# Reading a nanobody's interface with a SnoaL-like protein

The starting design is a nanobody (VHH) for which modelling finds no settled position on its target, a SnoaL-like domain-containing protein from Mesorhizobium. Structures and binding effects here are all predicted from modelled interfaces, not measured.

Target: MGSLDIAKEGYEAFSRGDMAKFMALCDDDIEWIYYGSVPWAGSFRGQGEVMRFFGILAGAVEIRAFGPDEFIVSEDDVAVTGRTSAQIRSSGAPYENRWAHFMKMRNGKLARFIGYDTTPLTA

Starting nanobody: QVQLVETGGGLVQTGGSLRLSCKASGRTYLDPAMGWFRQAPGKERDFVAKISWSGDSITYADSVKGRFTISRDNASNMVYLLMNNLKPEDTAVYYCAAGNPFFRDLTTEERYGYWGQGTQVTVSS

Co-folded model of the target and the binder:
């Protein structure tokens, strides 16, 4: 399975809520780093901490639309740009975000994920 | 791996009631929304109802609204579908499904990653 296939399968698993499949694509010692003025920003090491990232995300917003727009692939590296349209759970207000994700694969698994969100979501 | 097992199906007369149950077990990574779908013979699998983890967000298909009630008990990992005033067109295999905890619109099957084997409901005239 190539690097692009792993990345696409990850987005598909996320989109249907198959977090067991998503975690199976991740290395046990995955580095997960997320930048932005958002509650889910931070550094998360290993699958348990990545699940904490997803818990923060799910607690903060309800997604209406999500998806990658463009993929750039070079061997073990995948860069993806995309969009999220969501509703902030606490206020009901819209949250419209453009993001970028950078993934490094190792031994057929996602070994490092770096994400950037452009739209702030502060308390 | 999440496993879903439906029970409570059977044969019932028009106008009758049934309560379906769905037991969720196995490792969960997040607190999923839960849904019910149904598939009549020769038809596609159609959305019936969904409920968020907190219970605060509930959606019904138009064809069952006012007759069916979805509920959940997170302490026991159970999801229920109370079906009142049943009609012959409600005859189908009913499936419990675990859905995407991140998305608001969970009315289509592609938003659900785990499925039960189904339970038959037959409504006689």
């Amino acid at each position: 399975m190539g690097s692009l296939d792993i990345a696409k399968e990850g987005y598909e698993a996320f989109s249907r809520g198959d977090m067991a499949k998503f975690m199976a694509l991740c290395d046990d010692d995955i580095e997960w780093i997320y930048y932005g003025s958002v509650p889910w920003a931070g550094s998360f090491r290993g699958q348990g901490e990545v699940m904490r990232f997803f818990g923060i995300l799910a607690g903060a917003v309800e997604i209406r639309a999500f998806g990658p727009d463009e993929f750039i692939v070079s061997e073990d590296d995948v860069a993806v740009t995309g969009r999220t349209s969501a509703q902030i759970r606490s206020s009901g207000a819209p949250y419209e975000n453009r993001w970028a994700h950078f993934m490094k694969m190792r031994n057929g698994k996602l070994a490092r994920f770096i994400g950037y969100d452009t739209t702030p979501l502060t308390a | 791996q999440v496993q879903l097992v439906e029970t409570g199906g059977g044969l019932v007369q028009t106008g009758g009631s049934l309560r379906l149950s769905c037991k969720a077990s196995g490792r969960t990574y997040l607190d999923p929304a839960m849904g019910w779908f149904r598939q009549a013979p020769g038809k596609e699998r159609d959305f019936v109802a969904k409920i968020s983890w907190s219970g605060d967000s509930i959606t019904y298909a138009d064809s069952v609204k006012g007759r069916f009630t979805i509920s959940r008990d997170n302490a026991s990992n159970m999801v229920y579908l109370l079906m009142n005033n049943l009609k012959p067109e409600d005859t189908a295999v009913y499936y419990c499904a675990a859905g995407n905890p991140f998305f608001r619109d969970l009315t289509t099957e592609e938003r659900y990653g785990y499925w039960g084997q189904g339970t038959q409901v037959t409504v006689s005239s």

Residues are numbered sequentially along each chain, without an antibody numbering scheme. Every swap is in the nanobody, and each mutant is made from and compared with the baseline, the best design so far.

## F103->I and R104->T

Problem: Is this double mutant in CDR3, the third binding loop, predicted to improve on the baseline?

Solution: No, it is a step backward. The swaps remove an aromatic ring and a positive charge. Neither design docks reliably, so contacts cannot explain the loss, and neither swap can be singled out.

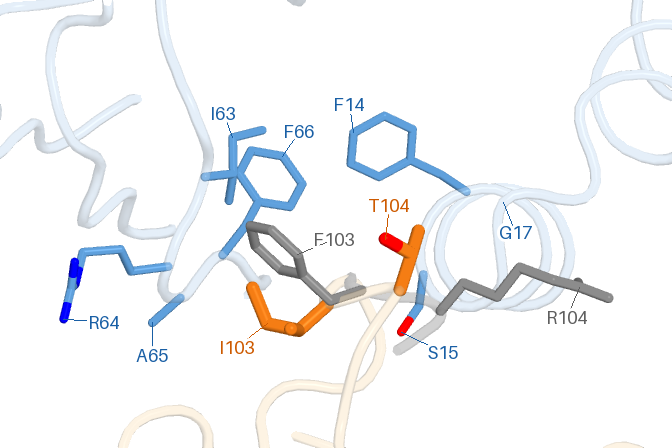
F103->I and R104->T near target F14, S15, I63 and F66, with the old binder laid onto the new pose (old side chains gray, new ones orange, target residues blue). The close-ups each come from a single predicted structure, whose polar contacts are dashed; the text goes by what most predictions agree on, which may be fewer bonds.

## G113->A

Problem: Would G113->A, in CDR3, make a stronger or a weaker candidate?

Solution: Much stronger, the prediction suggests, and it becomes the baseline. A definite pose emerges, with A113 resting against target D18 and forming a backbone-to-backbone hydrogen bond with target R16. Alanine is less flexible than glycine, so it may steady the loop while adding a small contact surface.

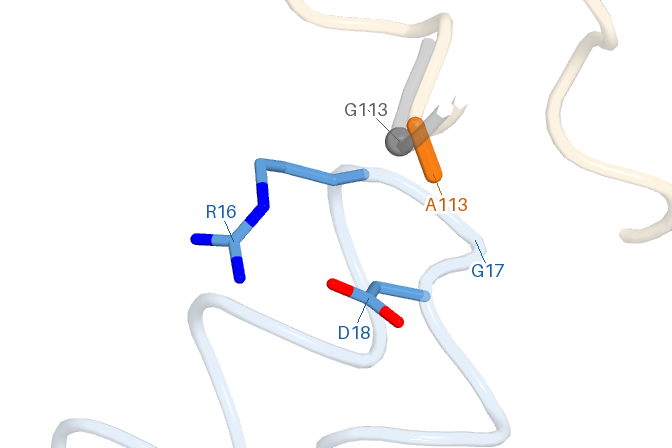
G113->A beside target R16, G17 and D18.

## E110->Y

Problem: Does E110->Y, in CDR3, weaken predicted binding?

Solution: No, it strengthens it, and the swap is kept. The glutamate only grazes target S15 and R16, whereas tyrosine lies against these and E12, to which it also hydrogen-bonds. A ring with a polar tip plausibly suits this polar helix surface, and the swap removes a negative charge near the target's acidic E12.

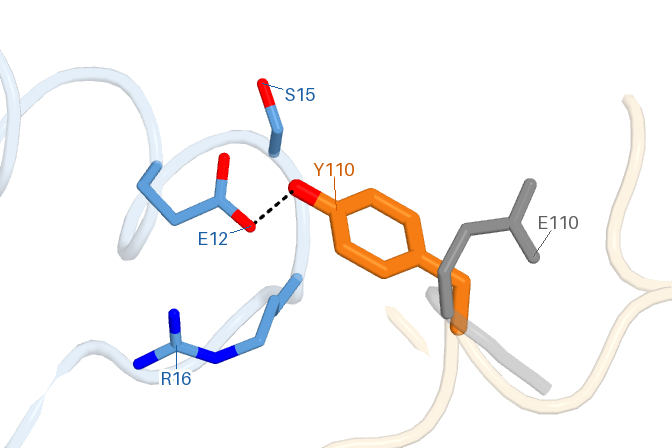
E110->Y with target E12, S15 and R16.

## F102->V and Y114->H

Problem: Is this pair of CDR3 swaps expected to be an improvement?

Solution: No, it is a large step backward, with no reliable pose. In the baseline, F102 nestles among target F14, M19, F54, L57 and A58, and its backbone hydrogen-bonds to that of I63. Y114 merely skims target G17 through A20. Valine may be too small for F102's hydrophobic pocket, though the pair does not isolate that swap.

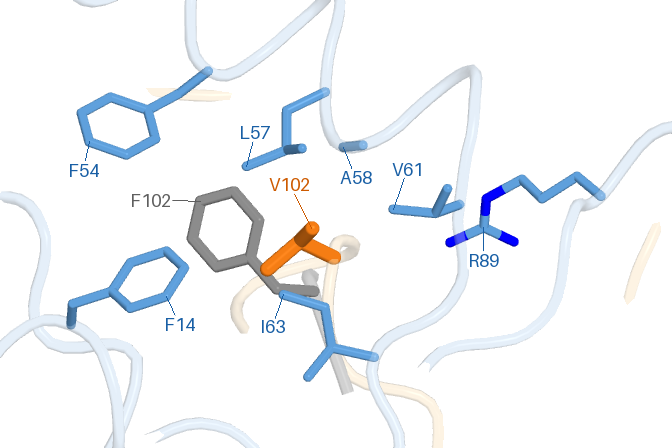
F102->V among target F14, F54, L57, A58 and I63.

## F103->W

Problem: Would the F103->W mutant be a stronger or a weaker candidate?

Solution: Far weaker, by the prediction. F103 sits against target S15, I63 and F66. Tryptophan keeps these partners and adds F14, but the neighbouring nanobody residue R104 loses its packing against target E62. The larger ring may nudge the loop out of place, so touching more of the target need not mean fitting better.

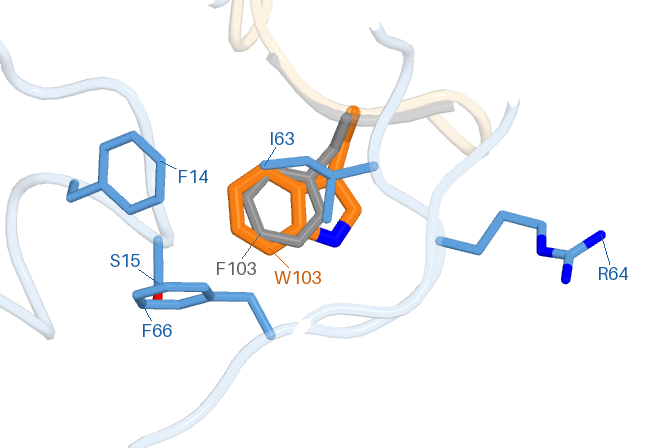
F103->W with target F14, S15, I63 and F66.

## D56->T and F102->L

Problem: Do D56->T in CDR2 and F102->L in CDR3 make this a weaker binder in the model?

Solution: Yes, much weaker. Position 56 has no lasting target contact in either design. Leucine retains the backbone bond to target I63 and packs against it, but loses M19 and F54. Nanobody P101 gains a backbone hydrogen bond to target R89, while N100 loses its hold on target S15 and R16. The loop seems to shift, though this pair alone cannot assign the cause.

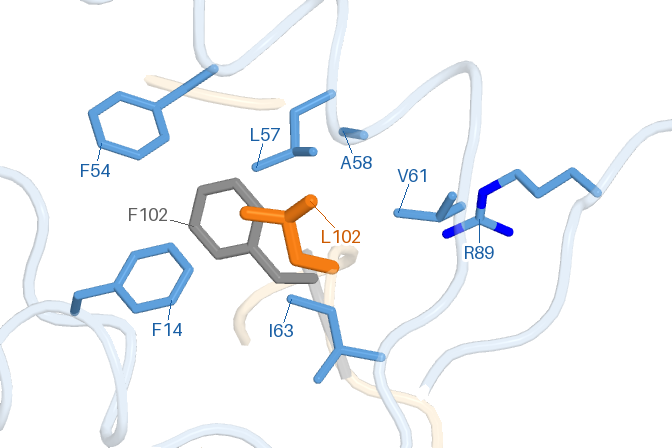
F102->L among target F14, F54, L57, A58 and I63.

## F103->L

Problem: Is F103->L predicted to improve on the baseline?

Solution: No, it is a major setback. Phenylalanine's seat on target S15, I63 and F66 gives way to an uncertain pose. Leucine is hydrophobic too, but smaller and not flat. Taken with the tryptophan result, this suggests a site sensitive to both size and shape.

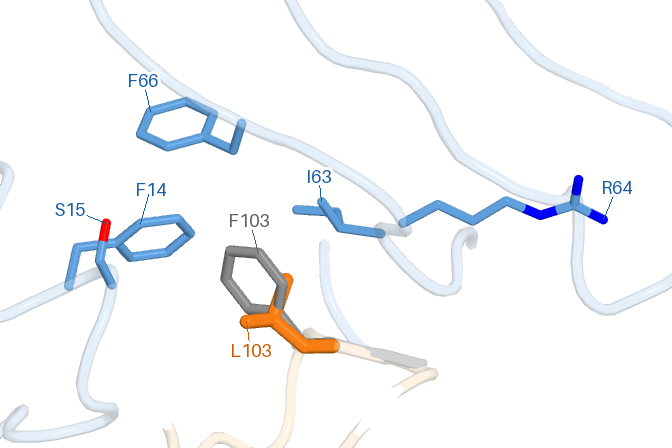
F103->L near target S15, I63 and F66.

## F102->L

Problem: Would F102->L by itself give a stronger or a weaker candidate?

Solution: A far weaker one, the model suggests. Leucine still meets target F14, L57 and A58 and keeps the backbone bond to I63, but misses M19 and F54. Again nanobody P101 bonds to target R89, and N100 lets go of target S15 and R16. This swap is thus enough for a large loss without D56->T, probably because leucine cannot fill the pocket as the ring does.

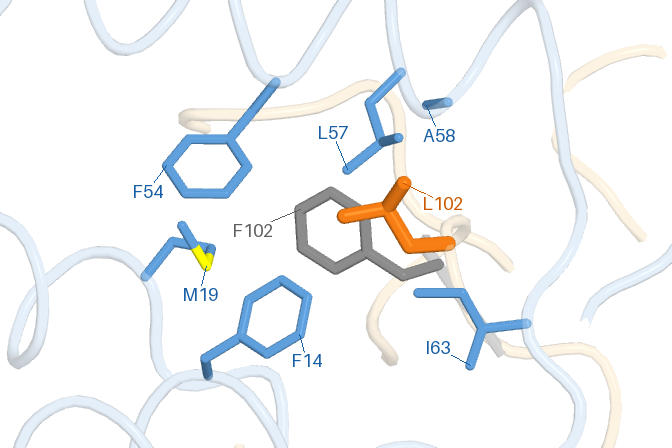
F102->L with target F14, M19, F54, L57 and A58.

## R104->E

Problem: Does R104->E reduce predicted binding?

Solution: Yes, sharply, and the pose becomes uncertain. R104 lies along a target strand, against E62 and R64. It forms a salt bridge with E62, a backbone bond with I63 and a hydrogen bond with nearby Q87. Reversing the charge likely turns attraction to E62 into repulsion.

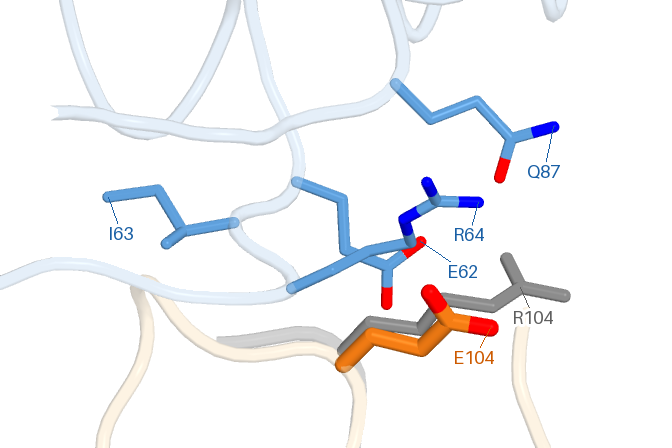
R104->E beside target E62, I63, R64 and Q87.

## L30->V and D31->N

Problem: Is this CDR1 double mutant predicted to be an improvement?

Solution: Yes, and both swaps enter the baseline. L30 touches target M51 and F54, while the shorter valine touches M19 and F54, residues that also surround the nanobody's F102. Position 31 loses a charge but has no consistent contact before or after. Nanobody R104 now rests against target Q87 instead of hydrogen-bonding to it, and leaves R64. Valine may fit the hydrophobic patch better, but the credit belongs to the pair.

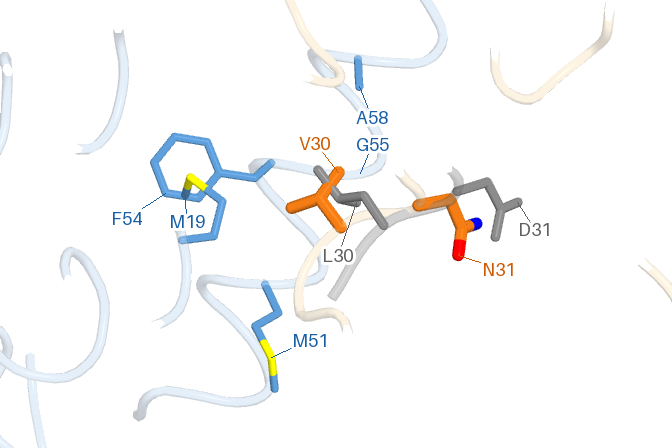
L30->V and D31->N near target M19, M51 and F54.

## Y110->Q

Problem: Would Y110->Q yield a stronger or a weaker candidate?

Solution: Weaker, according to the prediction. Glutamine loses the hydrogen bond to target E12 and only brushes S15 and R16, much as the original glutamate did. Removing the negative charge therefore seems insufficient, and tyrosine's reach and broad ring probably matter.

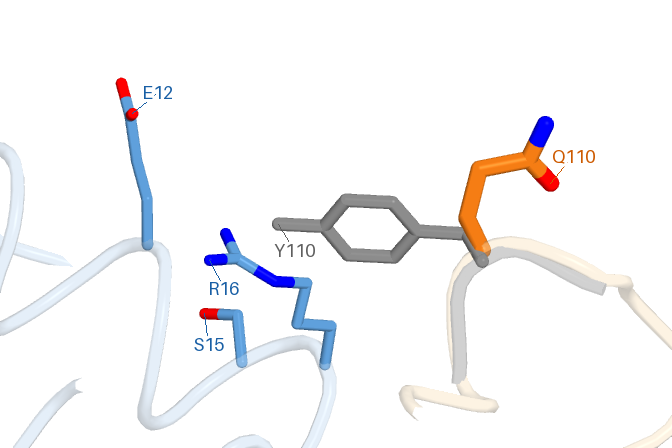
Y110->Q with target E12, S15 and R16.

## N100->D

Problem: Does N100->D, in CDR3, make a weaker predicted binder?

Solution: Yes, far weaker, with no dependable pose. N100 hydrogen-bonds to the backbone of target F14 and S15 and lies against R16 and G17, where a helix ends. Asparagine's amide can donate hydrogen bonds to the carbonyl oxygens exposed at such an end. Aspartate has nearly the same shape but cannot donate, and its charge is probably unwelcome there.

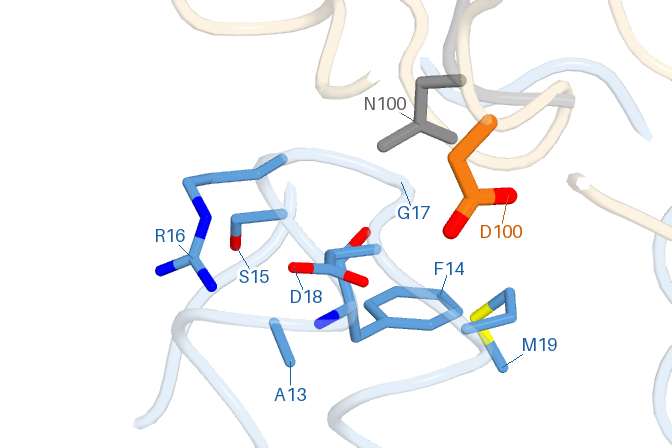
N100->D near target F14, S15, R16 and G17, with the mutant laid onto the earlier design's pose.

## N100->V and A113->E

Problem: Is this double mutant expected to improve on the baseline?

Solution: No, it falls far behind and has no settled pose. Valine's side chain cannot make N100's bonds to the target backbone, and glutamate puts a negative charge where A113 touches acidic target D18. Either could be responsible.

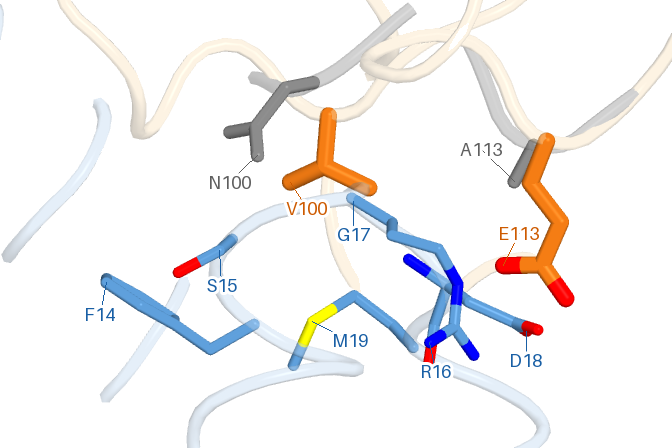
N100->V and A113->E near target F14 through D18, with the mutant laid onto the earlier design's pose.

## F102->L with V30 and N31 in place

Problem: On the updated baseline, would F102->L make a stronger or a weaker candidate?

Solution: Much weaker, the model indicates. F102 still occupies the pocket of target F14, M19, F54, L57 and A58, but with leucine no reliable pose is found. The CDR1 swaps do not appear to compensate for the missing ring.

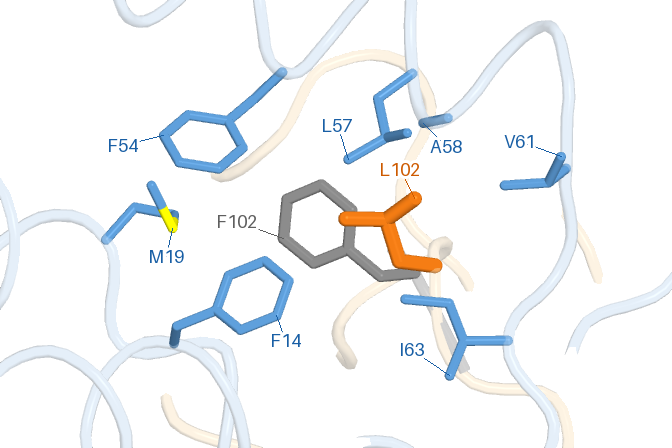
F102->L among target F14, M19, F54, L57 and A58.

## R27->M

Problem: Does R27->M, in CDR1, weaken modelled binding?

Solution: Yes, it does. Arginine makes only glancing contact with target M51, and methionine finds no steady partner. Elsewhere, nanobody R104 regains its packing on target R64 and its hydrogen bond to Q87, and Y114 bonds to the backbone of target A20. These contacts do not account for the loss.

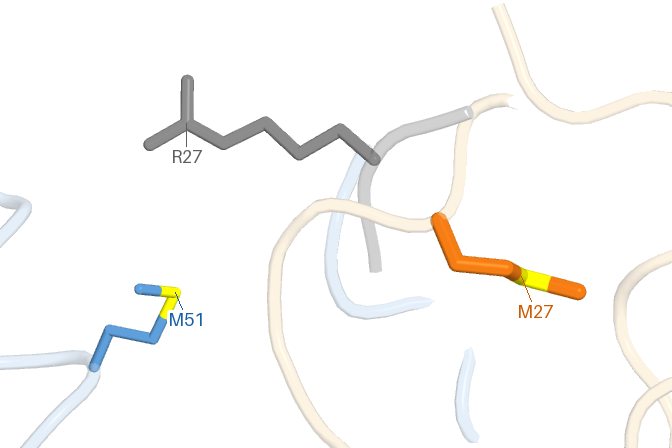
R27->M near target M51.

## R104->Q and Y110->N

Problem: Is this pair predicted to improve on the baseline?

Solution: No, it is a large step backward. Q104 keeps the backbone bond to target I63, lies against E62 and R64 and hydrogen-bonds to Q87, but cannot form the salt bridge with E62. N110 loses the bond to target E12 and hardly reaches S15 and R16. Both losses echo earlier mutants, though their shares cannot be separated.

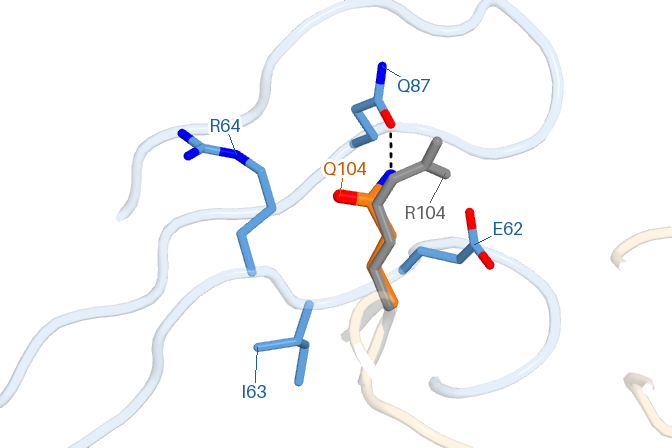
R104->Q beside target E62, I63, R64 and Q87.

## A113->W

Problem: Would A113->W produce a stronger or a weaker candidate?

Solution: A far weaker one in the model, with no clear pose. Alanine fits against target D18, where tryptophan is probably too bulky. Together with the glycine result, this suggests room for a methyl group but not a large ring.

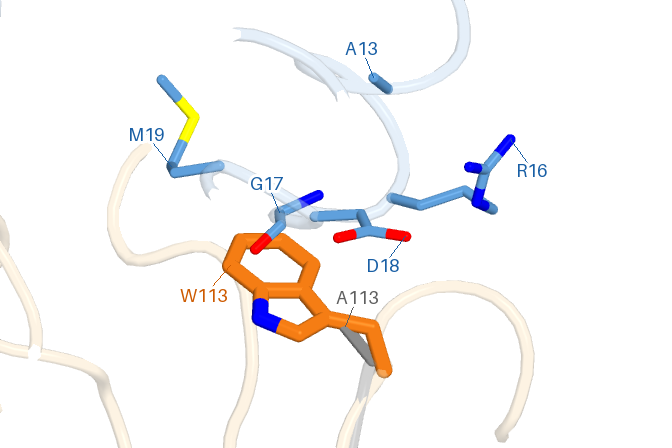
A113->W near target R16, G17 and D18, with the mutant laid onto the earlier design's pose.

## What this target wants

The best design carries L30->V, D31->N, E110->Y and G113->A. It is predicted to bind far better than the start, with a confidently modelled interface.

Final nanobody: QVQLVETGGGLVQTGGSLRLSCKASGRTYVNPAMGWFRQAPGKERDFVAKISWSGDSITYADSVKGRFTISRDNASNMVYLLMNNLKPEDTAVYYCAAGNPFFRDLTTEYRYAYWGQGTQVTVSS

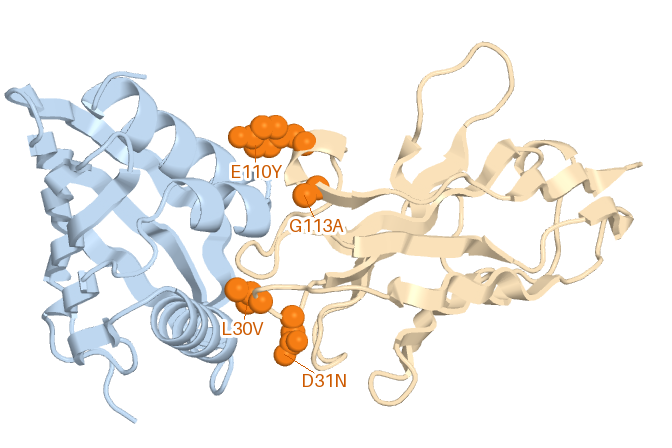
The final complex, with the target pale blue, the binder pale orange and side chains that differ from the start as orange spheres.

The predictions favor an interface carried by CDR3, with phenylalanine at both 102 and 103. F102 fills the hydrophobic pocket around target F14, M19 and F54, while F103 covers I63 and F66. They also favor an amide donor, N100, at the target's helix end and a positive R104 facing target E62. Tyrosine at 110 reaches target E12, and a small alanine at 113 fits beside target D18.

In CDR1, the V30 and N31 pair is favored, with V30 and Y29 lying on the target's methionine-rich patch. In the final model, nanobody K50 and D56 also form salt bridges with target E62 and R89 respectively, though neither is tested alone.

The predictions argue against trading either phenylalanine for an aliphatic residue, enlarging 103 or 113 to tryptophan, placing acids at 100 or 104, shortening Y110 to an amide, or replacing R27 with methionine.